The target is a LAGLIDADG domain-containing homing endonuclease from a Hadesarchaea archaeon, and the sequence used may be just one domain of the protein.

Target sequence: MYQKERDWILGYLEAKGSFTLNMVRAKDRLYQNPAFFLSQKEREPLLLLRDLTGWGEVRKVGRLYRWEIRRKREVMMLLEFLEGGFRTPTKRRQYEKWKEAVLQWKQRGRS

The site was mostly helical. It took in Y2, E5, R6 and I9 near the target's N-terminus, D51 to T53 and the loop residues G54 and W55 after them, and loop residue R71 with the helix bearing R73, E74, M76, M77, E80 and F81.

The binder was a nanobody, numbered here sequentially along its chain and not by an antibody scheme.

Starting sequence: QVQLVESGGGLVQPGGSLRLSCAASGFLIEFFDMGWFRQDPGKEREFVAALIVLTKSTAYADSVKGRFTISRDNAKNTLYLQMNNPKPEDTAVYYCARAKGYYDVRLPEGYAYWGQGTQVTVSS

The predicted pose of the binder on its target:
């Protein structure tokens, strides 16, 4: 059931996903470009996440594989997918800080 | 594997209604821009409607605006085209398709995956 896959994705991202703020240097300024990473030993679940959502790339990082969502369009779609979905207070706080960075990043691209 | 299967085509009278379905597998439809196109024999595929995920908006060809409605059911992973008040000019093979993301959703070149089509015939 595709409803089960959607629920599974949300739960998996809450349990194992990481909100990141990548520092990018442009001339003499540092900018925060938000991203989302999920690492684990097995490659197949990460390929499934990529294939079901169409978001991100899967890379080998040391002994792990990592699903990385970095493109602005995909990060914004992830933001909307996750809105209101997390139940743990720590993950909700991380999401809200990351959301602020995503919205500022959106405004930067328009000017 | 990405697969799109259209159904619900057939014979309909002018002024009636028909609903086409597109069952998707291998991906979650709620994350992709999707479109309906149609084709007469010997002609190019013509845009009918598109559903755009990022902006939560729809686009329609002028010839069907106000008569056809694109929608989806994410729980069933299915795209729909509701065809109200069909005209003889709407007779065609109808295709659903999944977009390439950054291409114009109104152009057939913007789509990577296509169904096999379902025939709609509007008779007098």
């Amino acid at each position: 059931m595709y409803q089960k896959e959607r629920d599974w994705i949300l739960g998996y991202l809450e349990a194992k996903g990481s909100f990141t703020l990548n520092m990018v240097r442009a001339k003499d300024r540092l900018y925060q470009n938000p991203a989302f990473f999920l690492s684990q030993k097995e490659r197949e679940p990460l390929l499934l996440l990529r294939d079901l959502t169409g978001w991100g790339e899967v890379r080998k990082v040391g002994r792990l594989y990592r699903w990385e969502i970095r493109r602005k369009r995909e990060v914004m779609m992830l933001l909307e997918f996750l809105e209101g979905g997390f139940r743990t207070p720590t993950k909700r706080r991380q999401y809200e800080k990351w959301k602020e960075a995503v919205l500022q990043w959106k405004q930067r691209g328009r000017s | 594997q990405v697969q799109l299967v259209e159904s619900g085509g057939g014979l309909v009278q002018p002024g009636g209604s028909l609903r086409l379905s597109c069952a998707a597998s291998g991906f979650l439809i709620e994350f992709f821009d999707m479109g309906w196109f149609r084709q007469d024999p010997g002609k190019e595929r013509e845009f009918v409607a598109a559903l755009i995920v990022l902006t939560k908006s729809t686009a329609y060809a002028d010839s069907v605006k106000g008569r056809f409605t694109i929608s989806r059911d994410n729980a069933k992973n299915t795209l729909y085209l509701q065809m109200n008040n069909p005209k003889p000019e709407d007779t065609a093979v109808y295709y659903c398709a999944r977009a390439k993301g950054y291409y114009d959703v109104r152009l057939p070149e913007g789509y990577a995956y296509w169904g096999q089509g379902t025939q709609v015939t509007v008779s007098s």

All structures and binding outcomes below were computed, and none was measured at the bench. Each mutant was made from the template, meaning the best design up to that point, and compared with it.

In the starting model, the binder's CDR1 ran from target Y2 and R6 across L52, T53, G54 and W55 to F81, and its D33 paired with target R73. CDR2 lay along the helix bearing target R73, M77 and E80, while CDR3 touched R73 through binder Y102.

## Mutant 1: E30P

E30P ranked better than the starting design and became the template. In CDR1, E30 had packed against target R6 and formed a salt bridge with it. Proline gave that up and rested on target Y2 instead. Binder F31 and framework N74 also reached Y2, framework N77 left it, and binder Y102 picked up target R71. Proline stiffens a loop and sits well against aromatic rings, so the new packing may have more than paid for the lost charge pair.

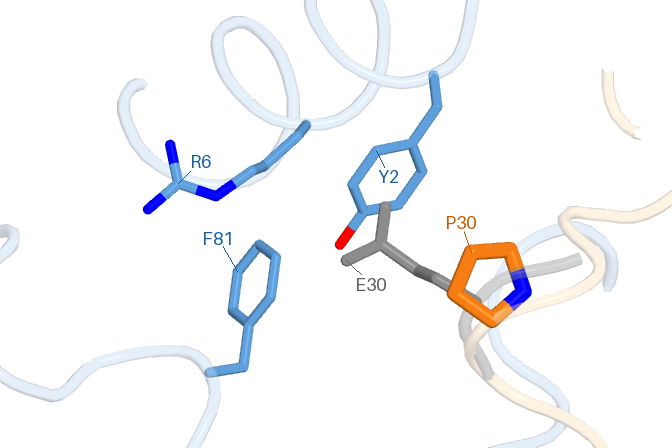
E30P with target Y2, R6 and F81, showing the old side chain in gray, the new one in orange and target residues in blue. Here and below, any dashes link polar atoms that lie close in one sampled model; some don't hold up in repeat predictions, and the text doesn't count them.

## Mutant 2: E109S

E109S left the ranking about level, and the template was kept. Neither glutamate nor serine at this CDR3 position made a steady contact with the target, which probably explains why removing the charge mattered so little.

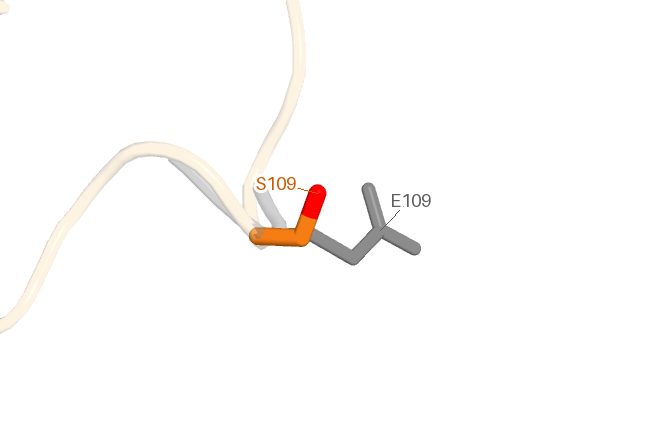
E109S, with no target residue near enough to be drawn.

## Mutant 3: F27Y+F31H+F32M+L54R

F27Y+F31H+F32M+L54R was predicted to bind far more weakly, and the model could not place it with confidence. In the template, F27 only grazed target D51 and L52, but F31 lay against target Y2, T53, W55 and F81, and F32 covered target L52, T53 and G54. L54, in CDR2, rested on target R73 and M76. Histidine would bring polarity to a largely aromatic patch, and arginine would put a positive charge beside R73. Either could have hurt, though the four mutations could not be separated.

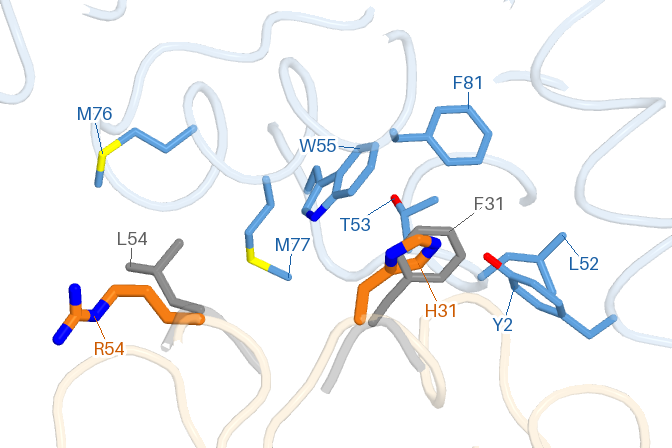
F31H and L54R laid onto the template's pose, with target Y2, L52, T53, W55, M76, M77 and F81.

## Mutant 4: P30R+F31L+D33N+L54P

P30R+F31L+D33N+L54P gave a large predicted loss, with no reliable binding arrangement. D33N removed the charge behind the salt bridge to target R73, and P30R introduced a positive charge near target R6. F31L took away the ring that met target W55 and F81, while L54P shortened the side chain lying on target R73 and M76 and constrained the CDR2 backbone. Any of these might have contributed.

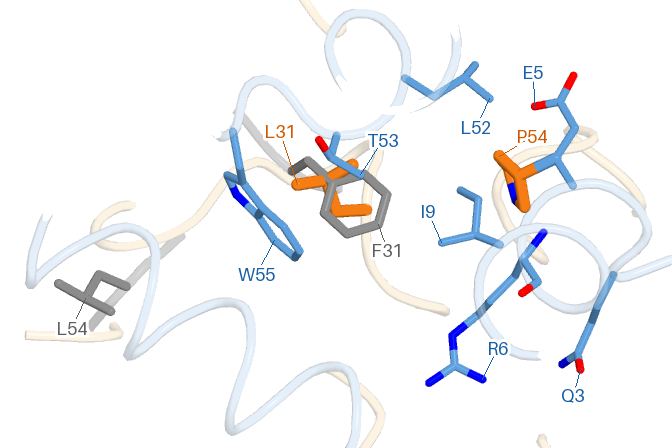
F31L and L54P, with target Q3, E5, R6, I9, L52, T53 and W55.

## Mutant 5: L28Y

L28Y was far inferior by the score. The template's L28, in CDR1, nestled among target Y2, E5 and L52 and made a backbone-to-backbone hydrogen bond with L52. With tyrosine there, the binder's position on the target became uncertain. A single mutation doing this much suggested a closely fitted spot, poorly suited to a larger, rigid ring with a polar tip.

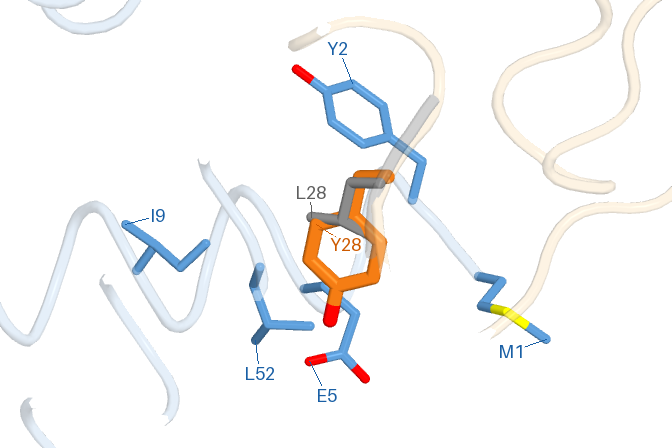
L28Y, with target M1, Y2, E5, I9 and L52.

## Mutant 6: F27K+L28R+P30Y+F31Y

F27K+L28R+P30Y+F31Y ranked far worse and yielded no trustworthy complex. These CDR1 mutations put a long, charged side chain where leucine had fitted against target L52, and added a hydroxyl to the ring that had lain on target W55 and F81. They also enlarged the residue on target Y2 and put a charge on the one skirting target D51. Given L28Y, position 28 was a reasonable suspect, but it was not isolated here.

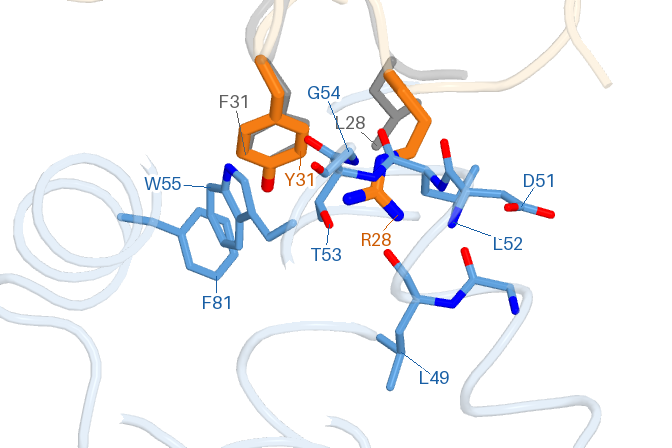
F31Y and L28R laid onto the template's pose, with target L48, L49, D51, L52, T53, G54, W55 and F81.

## Mutant 7: L28F+V53M+L54K+Y102I

A large predicted loss followed L28F+V53M+L54K+Y102I, and the binding geometry was left unresolved. Binder Y102 had packed on target R71 and R73 and hydrogen-bonded to target E74, and isoleucine offered neither the ring nor the hydroxyl. Lysine at 54 risked repulsion from R73. The other two mutations added bulk at existing contacts, V53M by target M77 and L28F by target Y2 and L52. The result could not be pinned on any one of them.

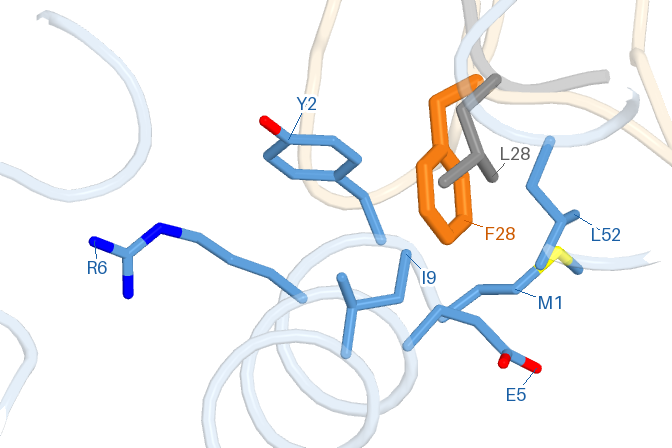
L28F, with target M1, Y2, E5, R6, I9 and L52.

## Mutant 8: L28V

L28V was predicted to bind much more weakly. Yet valine kept leucine's partners, target Y2, E5 and L52, along with the backbone hydrogen bond to L52, so the contacts alone did not explain the drop. Being shorter and branched closer to the backbone, valine may have filled the space less well.

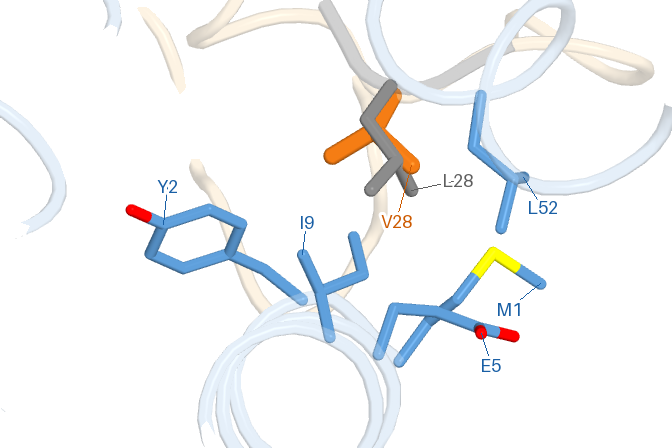
L28V, with target M1, Y2, E5, I9 and L52.

## Mutant 9: L28F

On its own, L28F also ranked far worse. Phenylalanine retained the packing on target Y2, E5 and L52 and the backbone hydrogen bond, and it even reached target I9. Touching more of the target therefore did not mean a better design. Taken with tyrosine and valine, this suggested that the position needed leucine's particular shape, beyond being hydrophobic.

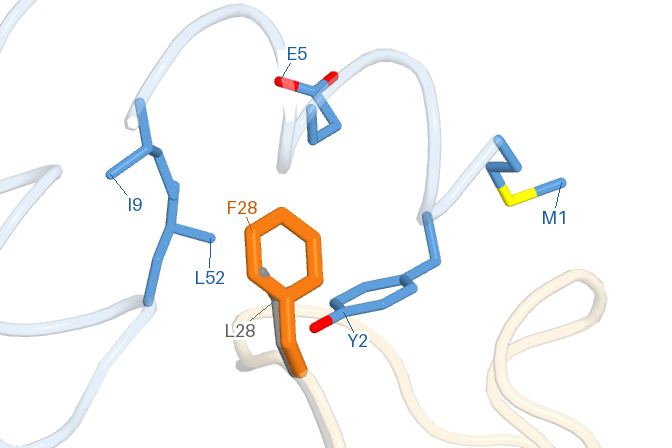
L28F, with target M1, Y2, E5, I9 and L52.

## Mutant 10: G26N+F31I+F32I+V53G

G26N+F31I+F32I+V53G was greatly inferior by the score, and the model found no convincing placement for it. The binder lost the neighboring CDR1 rings that had covered target L52 to W55 and F81, as well as the CDR2 side chain touching target M77. G26, which had only brushed target D51, gave way to a less flexible residue. Thinner hydrophobic packing was a plausible cause, without pointing to a single mutation.

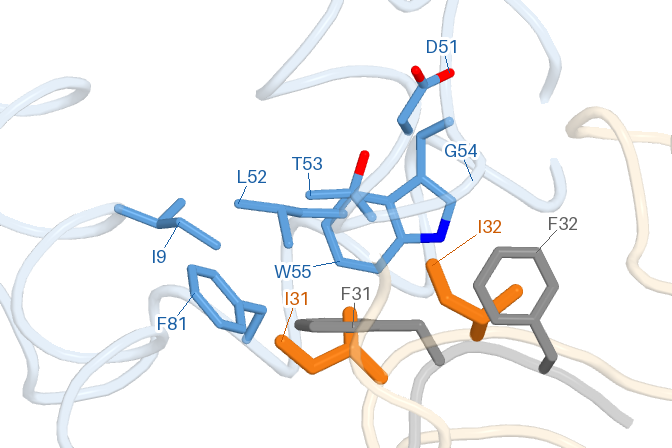
F31I and F32I, with target I9, D51, L52, T53, G54, W55 and F81.

## Mutant 11: P30E+L54F+S57T+L107I

P30E+L54F+S57T+L107I was predicted to bind more tightly, and all four mutations passed into the new template. Restoring E30 brought back the packing and salt bridge with target R6, and the glutamate now also packed on target Y2 and hydrogen-bonded to it. F54 kept leucine's contacts with target R73 and M76 and extended to M77, in keeping with the way aromatic rings pack against methionine and arginine. Positions 57 in CDR2 and 107 in CDR3 made no steady target contact before or after.

Meanwhile, binder L28 lost its packing on target E5 and L52, and binder F31 left target Y2. The contacts made positions 30 and 54 the likelier sources of the gain, but neither mutation was tested alone on this template.

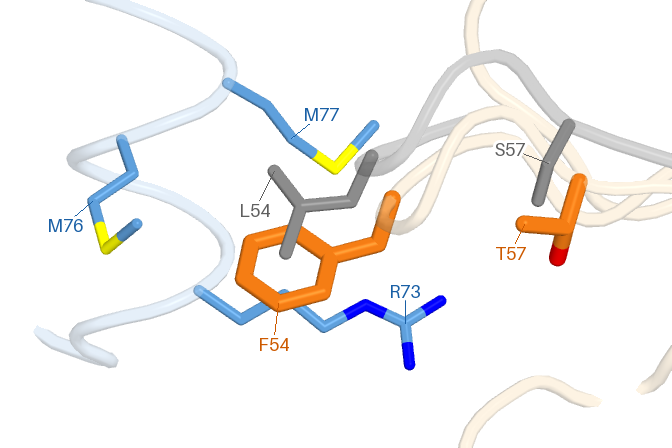
L54F and S57T, with target R73, M76 and M77.

## Mutant 12: F31L

F31L ranked worse and was not kept. Leucine still touched target T53, W55 and F81, as phenylalanine had, while elsewhere binder Y102 lost its packing on target R71. A broad, flat ring probably fitted this aromatic patch better than a smaller aliphatic side chain could.

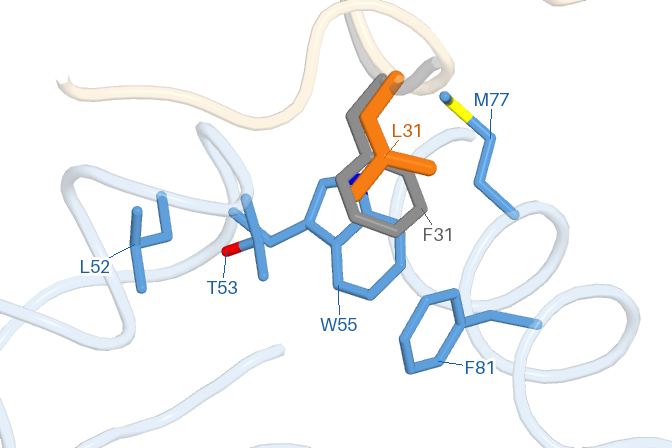
F31L, with target L52, T53, W55, M77 and F81.

## Mutant 13: F31N+F54V+K56Y+Y102R

F31N+F54V+K56Y+Y102R brought a large predicted loss, and its placement on the target was unreliable. Asparagine was small and polar for the patch at target W55 and F81, and valine had less reach toward target M76 and M77. K56Y removed the charge that paired with target E80. Y102R might have paired with target E74, but it also set a positive charge beside target R71 and R73. The share of each mutation remained unknown.

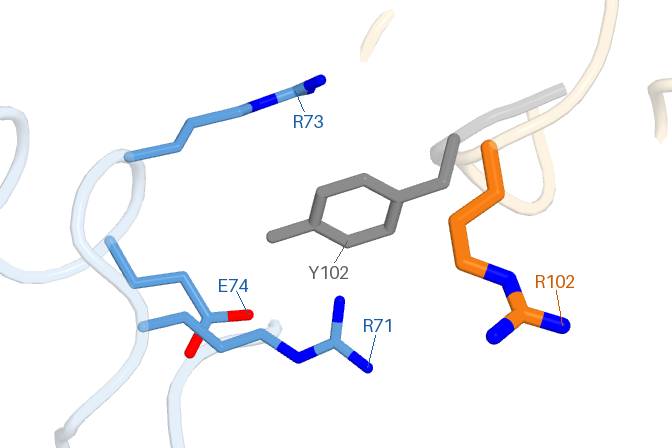
Y102R laid onto the template's pose, with target R71, R73 and E74.

## Mutant 14: G26K+F27L+F32I+V53I

G26K+F27L+F32I+V53I was about equal by the score, so the template stood. Binder positions 26 and 27 still only grazed target D51 and L52, and position 53 remained in marginal contact with target M77. I32 held on to target T53 and G54 but let go of L52, on which binder L28 packed again. The salt bridge between binder D33 and target R73 disappeared. These positions seemed fairly tolerant, although gains and losses may have cancelled.

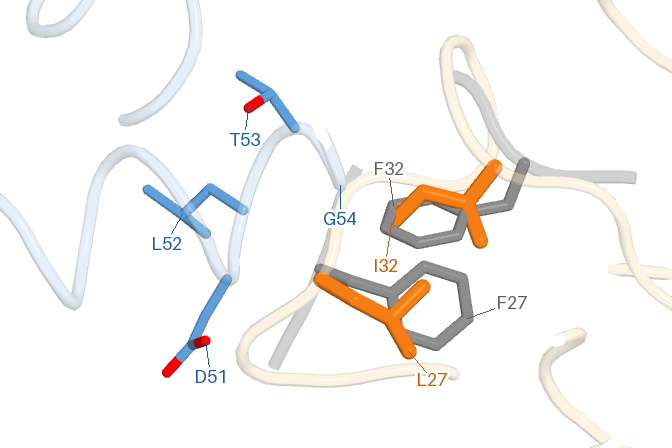
F32I and F27L, with target D51, L52, T53 and G54.

## Mutant 15: T55E

T55E gave a predicted gain and became the template. Neither threonine nor glutamate at this CDR2 position touched the target steadily, so direct contacts did not account for the result. A longer-range attraction to nearby target R73 was one possibility, and a subtle effect on the loop's shape was another.

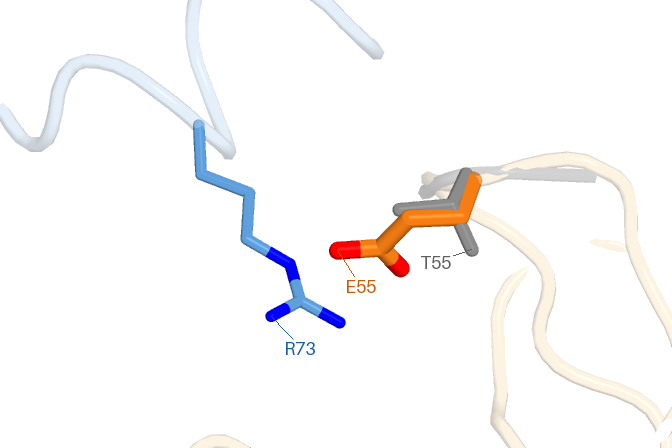
T55E, with target R73.

## Mutant 16: F27Q+L28I+F32Y+Y102K

F27Q+L28I+F32Y+Y102K was predicted to bind far more weakly, with no dependable model of the complex. L28I altered the branching of the side chain against target Y2 and L52, where other replacements had fared badly. Y102K traded the ring on target R71 and R73 for a charge like their own. F32Y added a hydroxyl near target L52 to G54, and F27Q changed a peripheral residue. The first two looked the most suspect, though neither was isolated.

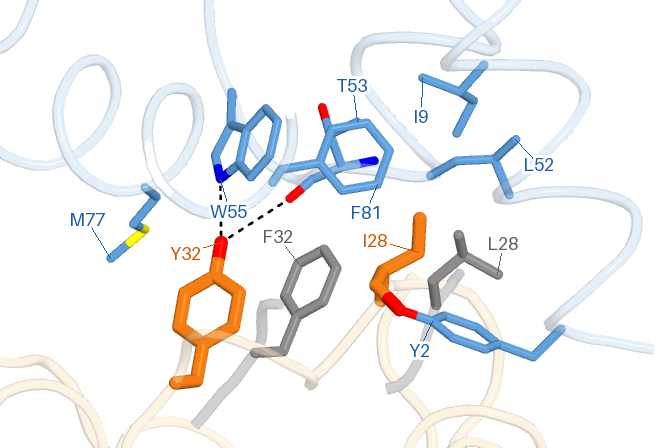
L28I and F32Y, with target Y2, I9, L52, T53, W55, M77 and F81.

## The resulting design

The best design was mutant 15, which ranked far better than the start and had a confidently predicted interface. It differed from the start by L54F+T55E+S57T+L107I, since position 30 had returned to glutamate.

Final sequence: QVQLVESGGGLVQPGGSLRLSCAASGFLIEFFDMGWFRQDPGKEREFVAALIVFEKTTAYADSVKGRFTISRDNAKNTLYLQMNNPKPEDTAVYYCARAKGYYDVRIPEGYAYWGQGTQVTVSS

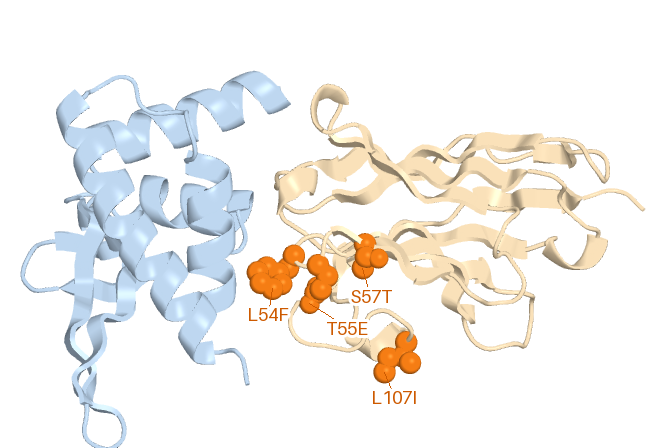
The whole final complex, with the target in pale blue, the binder in pale orange and the side chains that differ from the start as orange spheres.

## What the target wanted

The predictions most clearly favored two hydrophobic residues in the binder's CDR1. Position 28 called for leucine, packed against target Y2 and L52 with its backbone hydrogen-bonded to L52, and valine, phenylalanine and tyrosine each caused a large predicted loss. Position 31 favored phenylalanine over leucine against target T53, W55 and F81. Beside them, position 30 worked as proline on target Y2 or, in the best design, as glutamate engaging both Y2 and R6. Binder F32 covered target L52 to G54, though isoleucine was tolerated in one combination, and framework N74 also rested on Y2.

Around target R73, the predictions favored aromatic and acidic binder residues: F54 on R73, M76 and M77, Y102 on R71 and R73 with a hydrogen bond to E74, and D33 in a salt bridge with R73. Binder K56 paired with target E80. Evidence for these came from contacts and combined mutations, and the D33 bridge was lost once with little net change. Binder E55 helped on its own despite making no steady contact, while positions 26, 27, 53 and 109 appeared to leave room for variation.

The predictions argued against reshaping binder L28 or removing the ring of F31. Less firmly, since these changes only came in combinations, they also argued against polar residues at binder position 31 and positive charges at 54 or 102, next to the target's arginines.